Design review: a 65-residue minibinder against a DUF1832 domain-containing protein

The target is a DUF1832 domain-containing protein from Bacillaceae, possibly one domain of a longer chain: MAGMKLSKNGFEILQRVMAELEMERPDVLRLAFAKGLTESELIQEREKEEMANIDIPVSVIAKGDDIVLIKHLLIDKVQTQINDEALDKLIISCIEQGLEIMNEELNQLTGADSYFFYLLEKHGIA
The binder at the outset, the first working design: MARIFTLKERKKLMSDELTPKEKYEAFQLNIMLESPANTHKKNGISEESYKIISKILNEKIDEIL

Computed backbone of the complex, before any changes:
């Protein structure tokens, strides 16, 4: 397997976010990962679902030495050691959950609102 | 572009000095500094606003780390 597989639903959300925020695919995927990690209480195990015809290299999320940091953050989240097989599954699950969060956030925005100003407000950084 | 964490900052992110919530927050804020460098963003966020947002994000990351 050359990369991680995204669900069809996740891919549709990804394309929506790219279009509405005018962001490149890698940037959306990284933000989705971070939001899933930060804002989801638990990383949900993904049930069998229809997959999109897209492979996401782990290097899109974890460039160079970042994989060490990302694995550490995930271990803190799940409170157990993670082998390489589980690591890929956890990363894509965070992305999927993050995309769902972003999708809901975009449903609540007006056309005049900036997503980044919304995020600052959400994080209490006025 | 995401901020490149220093060696000291990376060590702190991987330590028990921060709560997991603080670690995830710093990580997400750093990712929020990434901005598509193209003309598609100018209608959503002005360059002036992006500079202000970037300053605020970096200050918050510094506060955590």
């Amino acid at each position: 397997m050359a990369g991680m597989k995204l669900s069809k639903n996740g891919f549709e959300i990804l394309q929506r976010v790219m279009a509405e925020l005018e962001m490149e695919r890698p940037d959306v995927l990284r933000l989705a990962f971070a939001k899933g990690l930060t804002e989801s209480e638990l990383i949900q195990e993904r049930e069998k679902e229809e997959m999109a015809n897209i492979d996401i290299p782990v290097s899109v999320i974890a460039k160079g030495d970042d994989i060490v940091l990302i694995k550490h953050l995930l271990i803190d989240k799940v409170q157990t050691q993670i082998n390489d097989e589980a690591l890929d599954k956890l990363i894509i699950s965070c992305i999927e959950q993050g995309l769902e969060i972003m999708n809901e956030e975009l449903n609540q925005l007006t056309g005049a609102d900036s997503y980044f100003f919304y995020l600052l407000e959400k994080h209490g950084i006025a | 572009m995401a901020r490149i964490f220093t060696l000291k900052e990376r060590k702190k992110l991987m330590s028990d000095e921060l709560t997991p919530k603080e670690k995830y927050e710093a990580f997400q804020l750093n990712i929020m500094l990434e901005s598509p460098a193209n003309t598609h963003k100018k209608n959503g966020i002005s360059e002036e606003s992006y500079k202000i947002i970037s300053k605020i994000l970096n200050e918050k990351i510094d506060e955590i780390l």

The site is mostly helical. Its greasy surface includes target Leu69, Leu73, Phe116, Phe117, Leu119 and Leu120, and charged residues surround it: Glu22, Asp27, Arg30, Lys35, Asp66, Asp76 and Asp113. Three binder helices cover it. Helix 1 places Leu13 and Met14 near target Leu69 and His72. Helix 2 runs across the middle, with Phe27 in a pocket formed by target Phe33, Ala34, Ile70 and Leu73. Helix 3 lays Ile53, Ile56 and Leu57 against target Phe117 and Leu120. Every structure and every outcome here is a model's prediction, and experiments could disagree.

The binder with R10F+I53M is predicted to match the working design, which stays unchanged. On helix 1, Arg10 pairs with target Asp66 and hydrogen-bonds to the backbone of Asp65; Phe10 gives that up and packs on Leu69. On helix 3, Met53 trades Leu120 for Phe116 and keeps Phe117. Perhaps new greasy contact offsets the lost charge pairing.

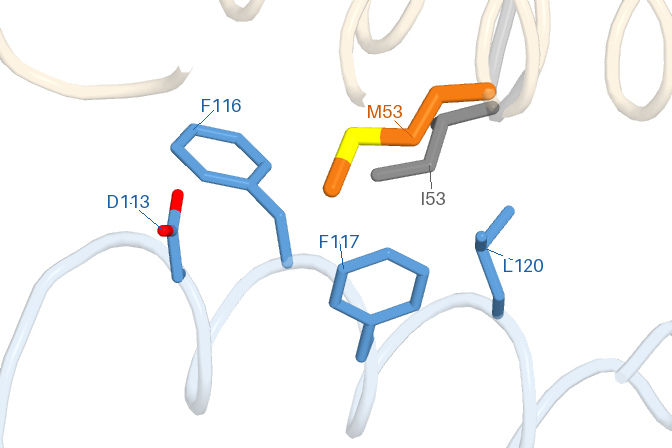
Close-up of I53M, with the old side chain gray, the new one orange, and target Asp113, Phe116, Phe117 and Leu120 blue. Only one of the repeated predictions is pictured each time, with dashes for its possible hydrogen bonds; the text goes by what most predictions agree on, which may be fewer bonds.

After L13F+F27W+L29I, the binder is predicted to show parity with the working design, which is kept. Phe13 on helix 1 adds target Leu73 to Leu69. In the helix 2 pocket, Trp27 loses Phe33 but reaches Asp66 and Leu69. Ile29 stays on Ile125, as Leu29 did. All three replacements remain greasy, which may be why little changes.

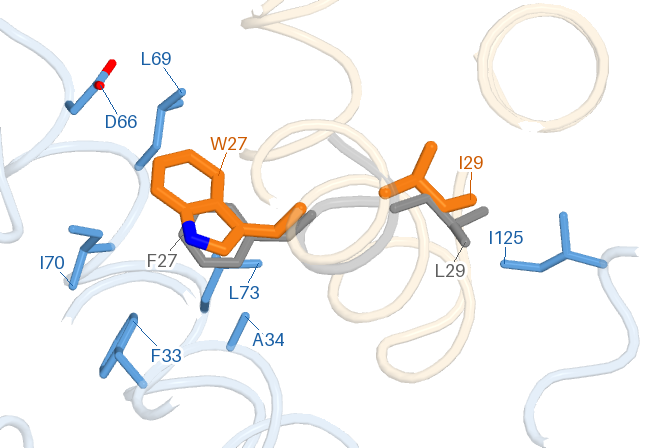
Close-up of F27W and L29I, with target Phe33, Ala34, Asp66, Leu69, Ile70, Leu73 and Ile125.

Under the L13W+K41A variant, interaction with the target is predicted to be disfavoured, and the working design stands. Trp13 still packs on target Leu69, but binder Phe5 loses its own contact there. Lys41, late in helix 2, only grazes Glu22, and Ala41 makes no lasting contact. These contacts do not settle the cause.

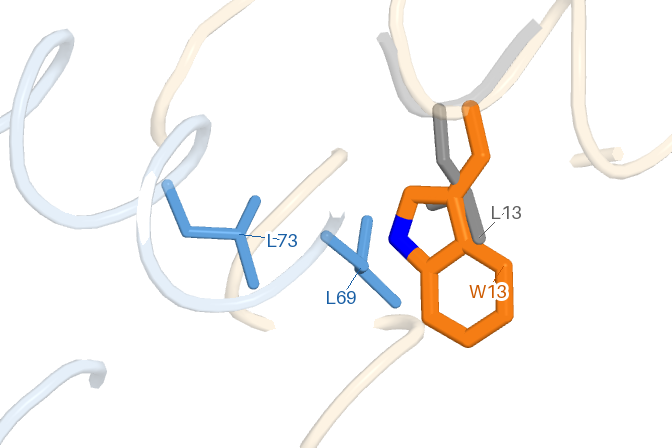
Close-up of L13W, with target Leu69 and Leu73.

The binder with M14I+K23R+M32L is predicted to underperform the working design, so none of the three is carried forward. Ile14 keeps target His72 but loses Val68, Leu69 and a backbone hydrogen bond. Arg23, near the start of helix 2, holds its salt bridge to Asp76 yet loses the hydrogen bond to His72. Leu32, mid-helix, keeps Leu119 and adds Leu31. The losses at 14 and 23 may outweigh that gain, though the edits are not separated.

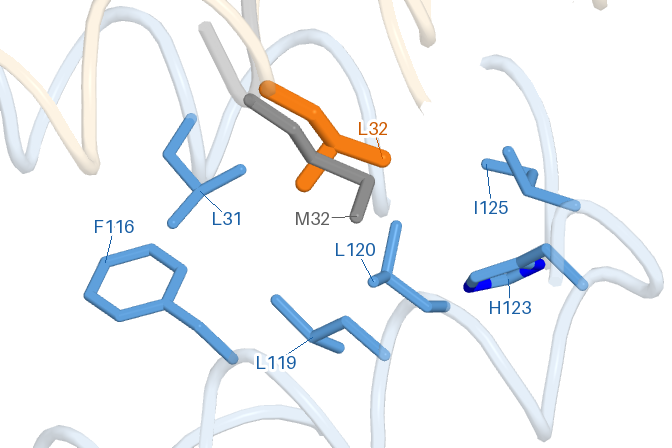
Close-up of M32L, with target Leu31, Phe116, Leu119, Leu120, His123 and Ile125.

After Y24F+T39L, the binder is predicted to show a gain in affinity, and it becomes the working design. Tyr24, on helix 2, packs on target Leu37, Thr38, Leu73 and Lys77 and hydrogen-bonds to the backbones of Leu73 and Lys77. Phe24 loses those two bonds but keeps the packing and adds Asp76. Thr39 barely meets Glu22, whereas Leu39 packs on Glu22, Met23 and Phe116. That new greasy contact may account for the gain, but the pair is untested apart.

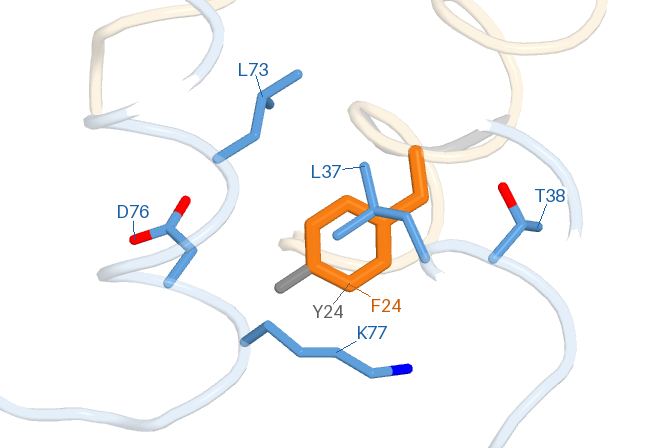
Close-up of Y24F, with target Leu37, Thr38, Leu73, Asp76 and Lys77.

Under the Q28Y+L39A variant, interaction with the target is predicted to be disfavoured, and the working design remains. Gln28, central in helix 2, contacts target Ala34 and Lys35 and hydrogen-bonds to Thr38 and His123; Tyr28 touches only Arg30 and Ala34. Ala39 loses the packing of Leu39. The binder also settles in a different position on the target, so no single contact explains the result.

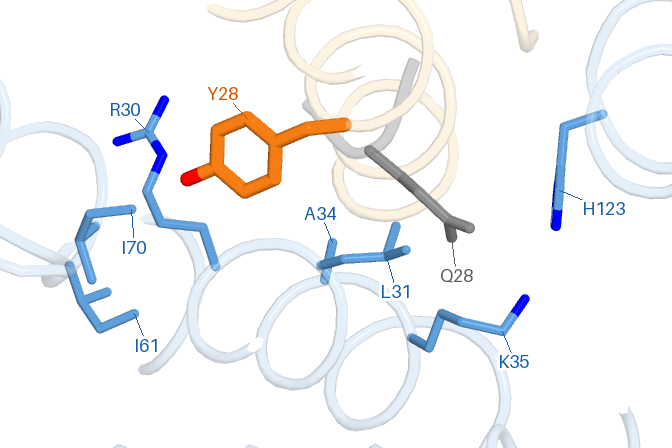
Close-up of Q28Y, with target Arg30, Leu31, Ala34, Lys35, Ile61, Ile70 and His123.

The binder with M14I+K42R is predicted to match the working design, which is not replaced. Ile14 keeps its packing and backbone hydrogen bond at target His72 but loses Val68. Arg42, at the end of helix 2, repeats what Lys42 does: a hydrogen bond to the backbone of Glu22 and a salt bridge to Glu24. Retained charge and polar contact plausibly explain the small effect.

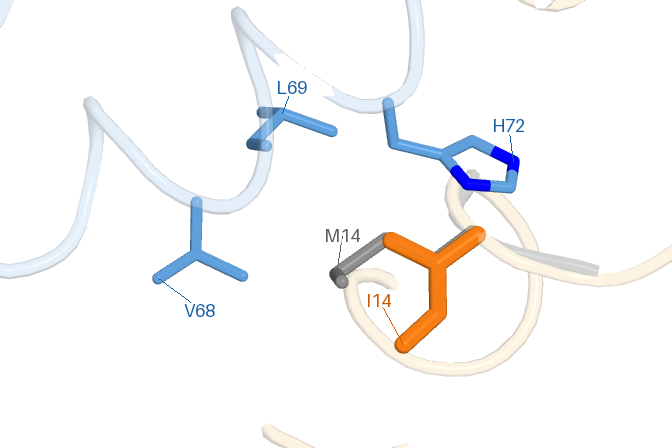
Close-up of M14I, with target Val68, Leu69 and His72.

After Q28E+S46K, the binder is predicted to show a gain in affinity and becomes the working design. Glu28 forms a salt bridge with target Lys35 and keeps a hydrogen bond to His123, despite lying near the like-charged Glu39. In the loop before helix 3, Ser46 hydrogen-bonds to Asp113; Lys46 packs on Asp113 and bonds to it through its backbone. Better charge matching may help at both positions, but their shares are unknown.

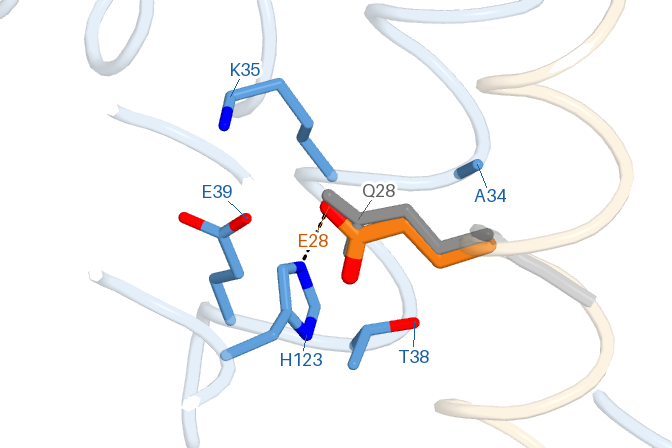
Close-up of Q28E, with target Ala34, Lys35, Thr38, Glu39 and His123.

Under the S35A+K42R variant, interaction with the target is predicted to be favoured, and both replacements are carried forward. Ser35, on helix 2, packs on target Met23 and Phe116; Ala35 keeps both and adds Asp27. Arg42 keeps the hydrogen bond to the backbone of Glu22 and gains packing and a salt bridge at Glu24. A less polar residue 35 may suit Met23 and Phe116, though the gain belongs to the pair.

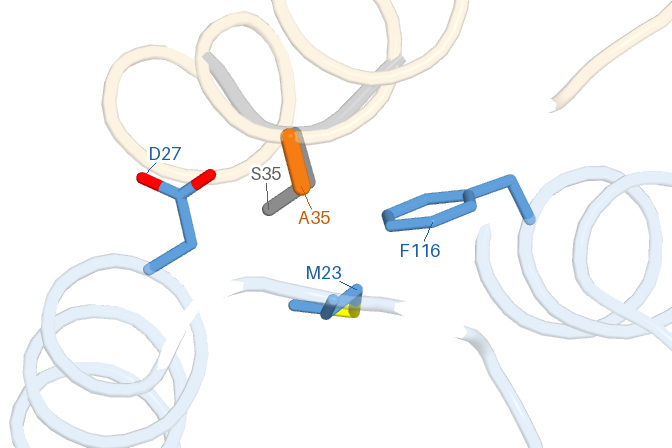
Close-up of S35A, with target Met23, Asp27 and Phe116.

The binder with M32Q+I45M is predicted to underperform the working design, which is retained. Met32 packs on target Leu119 and His123, while Gln32 keeps only Leu119. Met45, in the loop before helix 3, extends from Asp113 to Ala112 and Phe116. The polar Gln32 may be a poor fit beside Leu119, but this pair alone cannot show it.

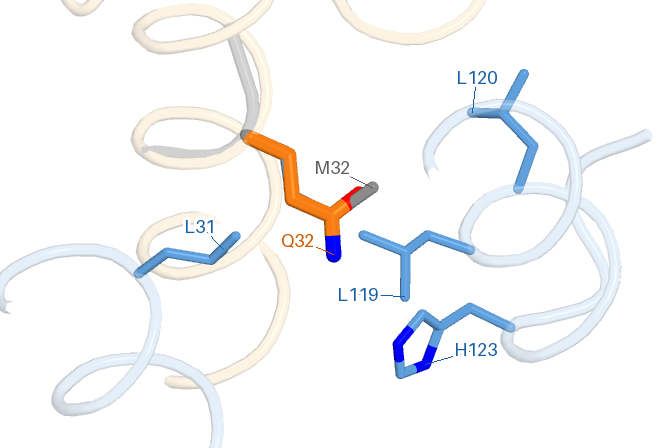
Close-up of M32Q, with target Leu31, Leu119, Leu120 and His123.

After I31V+M32Q+I45M, the binder is predicted to show a loss in affinity relative to the working design, which stays. Val31, on helix 2, holds the same target residues as Ile31: Arg30, Leu31 and Ala34. Gln32 now hydrogen-bonds to His123 and still touches Leu119, and Met45 again reaches Ala112 and Phe116. The hydrogen bond may not repay the loss of a greasy side chain.

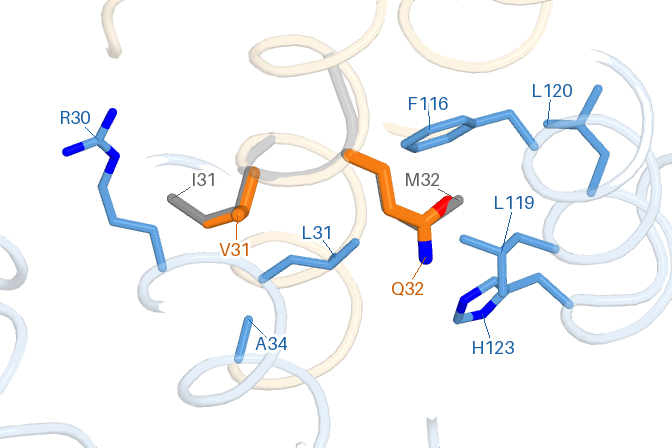
Close-up of M32Q and I31V, with target Arg30, Leu31, Ala34, Phe116, Leu119, Leu120 and His123.

Under the K23P+F27Y+M32W variant, interaction with the target is predicted to be strongly disfavoured, and the working design stands. Pro23 loses the salt bridge to target Asp76 and the hydrogen bond to His72. Tyr27 keeps every packing partner of Phe27, and Trp32 adds Leu31 and Leu120. Proline's poor fit within a helix, together with the lost charge, is a likely contributor, though not an isolated one.

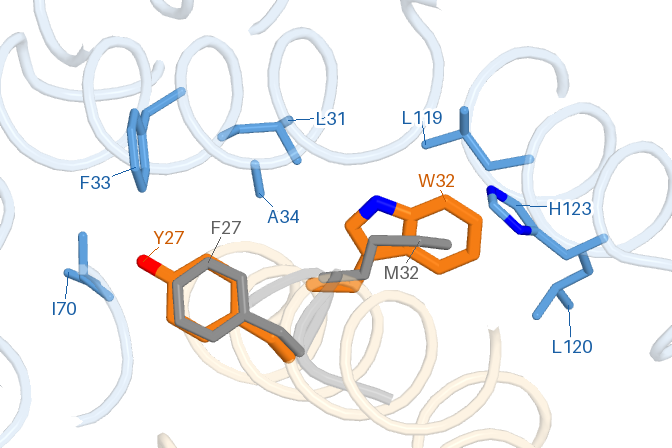
Close-up of F27Y and M32W, with target Leu31, Phe33, Ala34, Ile70, Leu119, Leu120 and His123.

The binder with F27Y+M32Q is predicted to underperform the working design, so neither replacement is kept. Tyr27 stays in its pocket, exchanging target Leu37 for Leu69. Gln32 packs on Leu119 and hydrogen-bonds to His123, much as before. Polarity at position 32 is again a plausible cost.

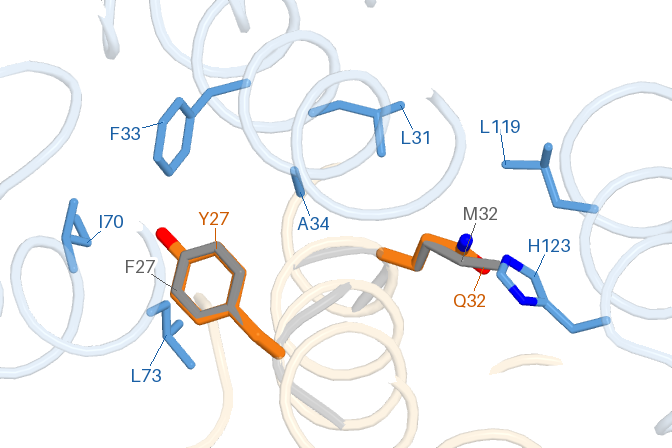
Close-up of F27Y and M32Q, with target Leu31, Phe33, Ala34, Ile70, Leu73, Leu119 and His123.

After A35M+S49I, the binder is predicted to show a large loss in affinity, and the working design remains. Met35 gains target Leu31 and Leu119 but gives up Asp27. On helix 3, Ser49 hydrogen-bonds to Asp113 and packs on Phe117; Ile49 holds nothing steadily. Losing that polar partner for Asp113 may hurt, and the larger Met35 may crowd its surroundings.

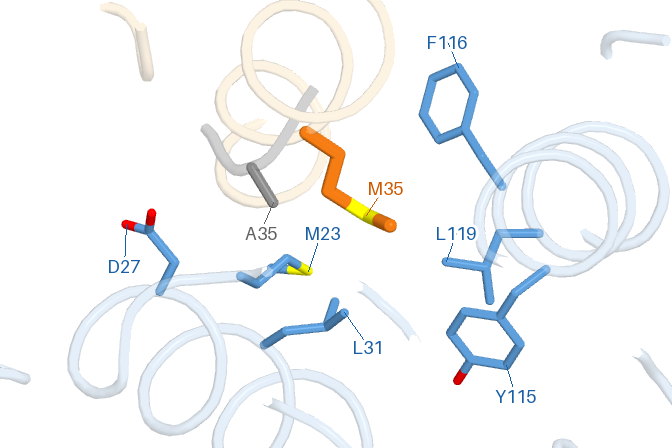
Close-up of A35M, with target Met23, Asp27, Leu31, Tyr115, Phe116 and Leu119.

Under the E28Q+K46N variant, interaction with the target is predicted to be strongly disfavoured, and the working design is kept. Gln28 loses the salt bridge to target Lys35 and instead touches Arg30 and Leu31; Asn46 loses Asp113. Both replacements remove charge, which may matter, but the whole binder also shifts on the target, so contact-by-contact comparison is unsafe.

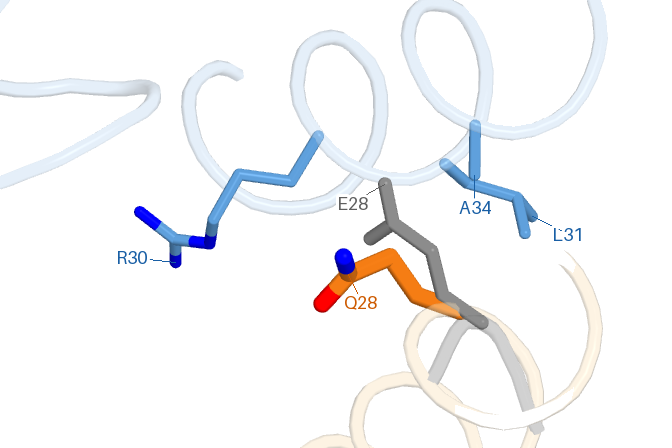
Close-up of E28Q, the old binder laid onto the new pose, with target Arg30, Leu31 and Ala34.

The binder with F27Y+G44K+I45M is predicted to outbind the working design and takes its place. Tyr27 keeps target Phe33, Ala34, Ile70 and Leu73 but not Leu37. In the loop, Gly44 barely meets Ala112 and Asp113, while Lys44 forms a salt bridge with Glu22. Met45 adds Ala112 and Phe116 to Asp113. The new charge pair and wider greasy contact may both contribute.

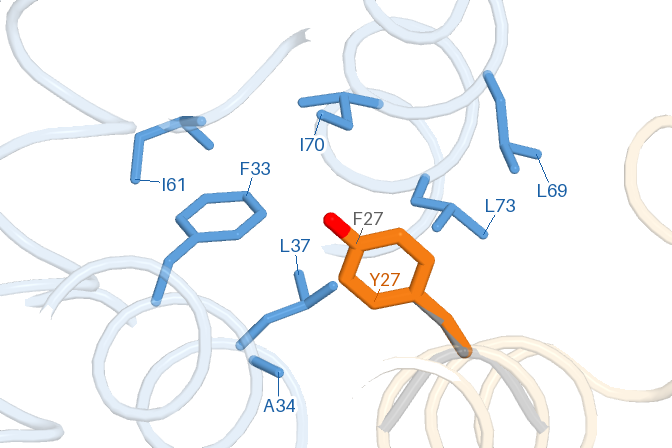
Close-up of F27Y, with target Phe33, Ala34, Leu37, Ile61, Leu69, Ile70 and Leu73.

After I31V+L57F, the binder is predicted to show a loss in affinity relative to the working design, which is unchanged. Val31 keeps target Arg30 and Ala34 and adds Leu31. Phe57, on helix 3, extends from Leu120 to Leu119 and Gly124. Elsewhere, Glu28 loses His123 and Glu34 loses its packing on Arg30. The larger Phe57 may disturb the fit, but the contacts do not prove it.

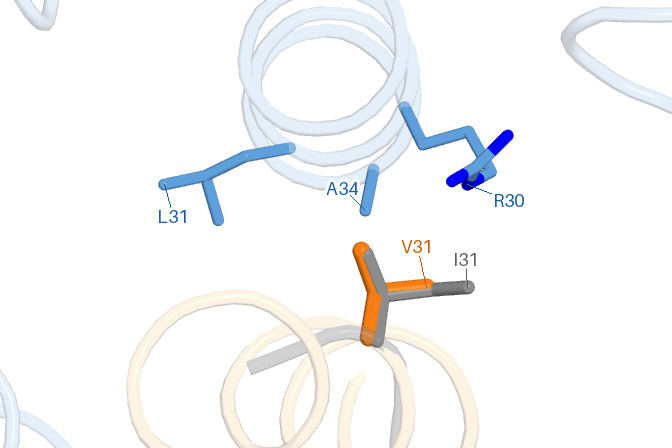
Close-up of I31V, with target Arg30, Leu31 and Ala34.

Under the R10H+E28N variant, interaction with the target is predicted to be disfavoured, and the working design stands. His10 loses the salt bridge to target Asp66 and the hydrogen bond to the backbone of Asp65. Asn28 keeps Ala34 and Thr38 but loses Lys35 and His123. Weaker charge pairing at both positions is a plausible reason.

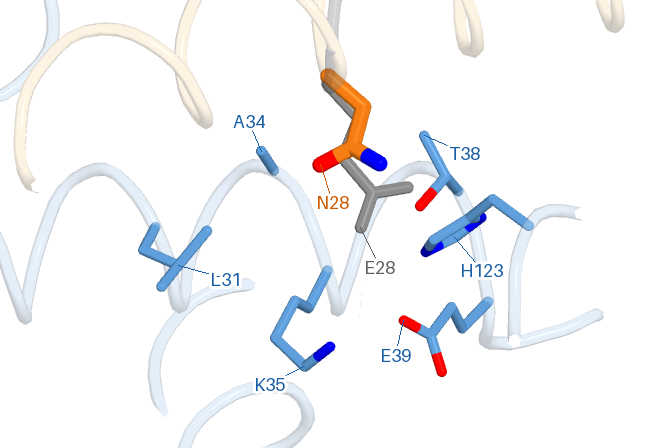
Close-up of E28N, with target Leu31, Ala34, Lys35, Thr38, Glu39 and His123.

The overall best is therefore the design with F27Y+G44K+I45M added to the earlier gains, predicted to be far better than the starting binder: MARIFTLKERKKLMSDELTPKEKFEAYELNIMLEAPANLHKRNKMKEESYKIISKILNEKIDEIL

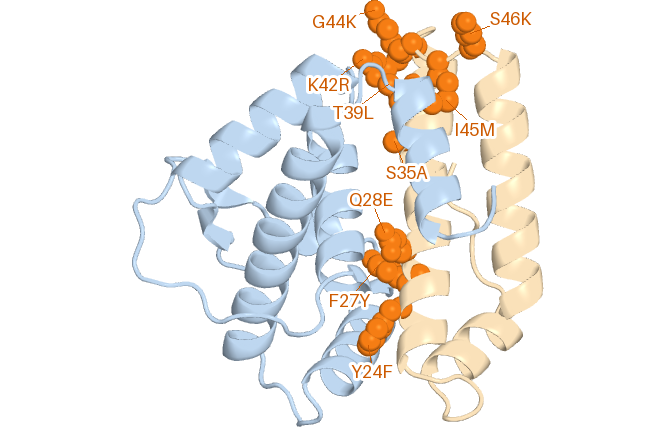
The whole final complex, target pale blue and binder pale orange, with the side chains that differ from the start shown as orange spheres.

The predictions favor a binder whose helix 2 carries the centre of the interface. Position 27 needs an aromatic ring against target Phe33, Ala34, Ile70 and Leu73; Phe and Tyr both serve, and Trp is tolerated in one combination. Position 28 favors Glu, facing Lys35 and His123: Tyr, Gln and Asn all accompany losses when they replace the residue then in place, though always with a second edit. Position 32 favors Met. Gln appears in three losing combinations, while F27Y and I45M also occur in a winning one, so suspicion falls on Gln.

Around this centre, small Ala35 and greasy Leu39 suit target Met23 and Phe116, and Lys23 answers Asp76 and His72. Positive charge fits near the target's acidic residues: Arg42 by Glu24, Lys44 by Glu22, Lys46 by Asp113. Arg10 pairs with Asp66, but Phe10 is tolerated in one pairing, so that charge looks useful rather than essential. On helix 3, greasy residues at 53, 56 and 57 cover Phe117 and Leu120, while Ser49 gives Asp113 a polar partner.

What to avoid is less certain, because the edits are tested together. The predictions advise against proline at 23, Gln at 32, and the pairing of Met35 with Ile49. They also urge caution with Trp13, Val31 and Phe57, whose contacts look adequate even though their variants lose. More contact alone is not a reliable guide here.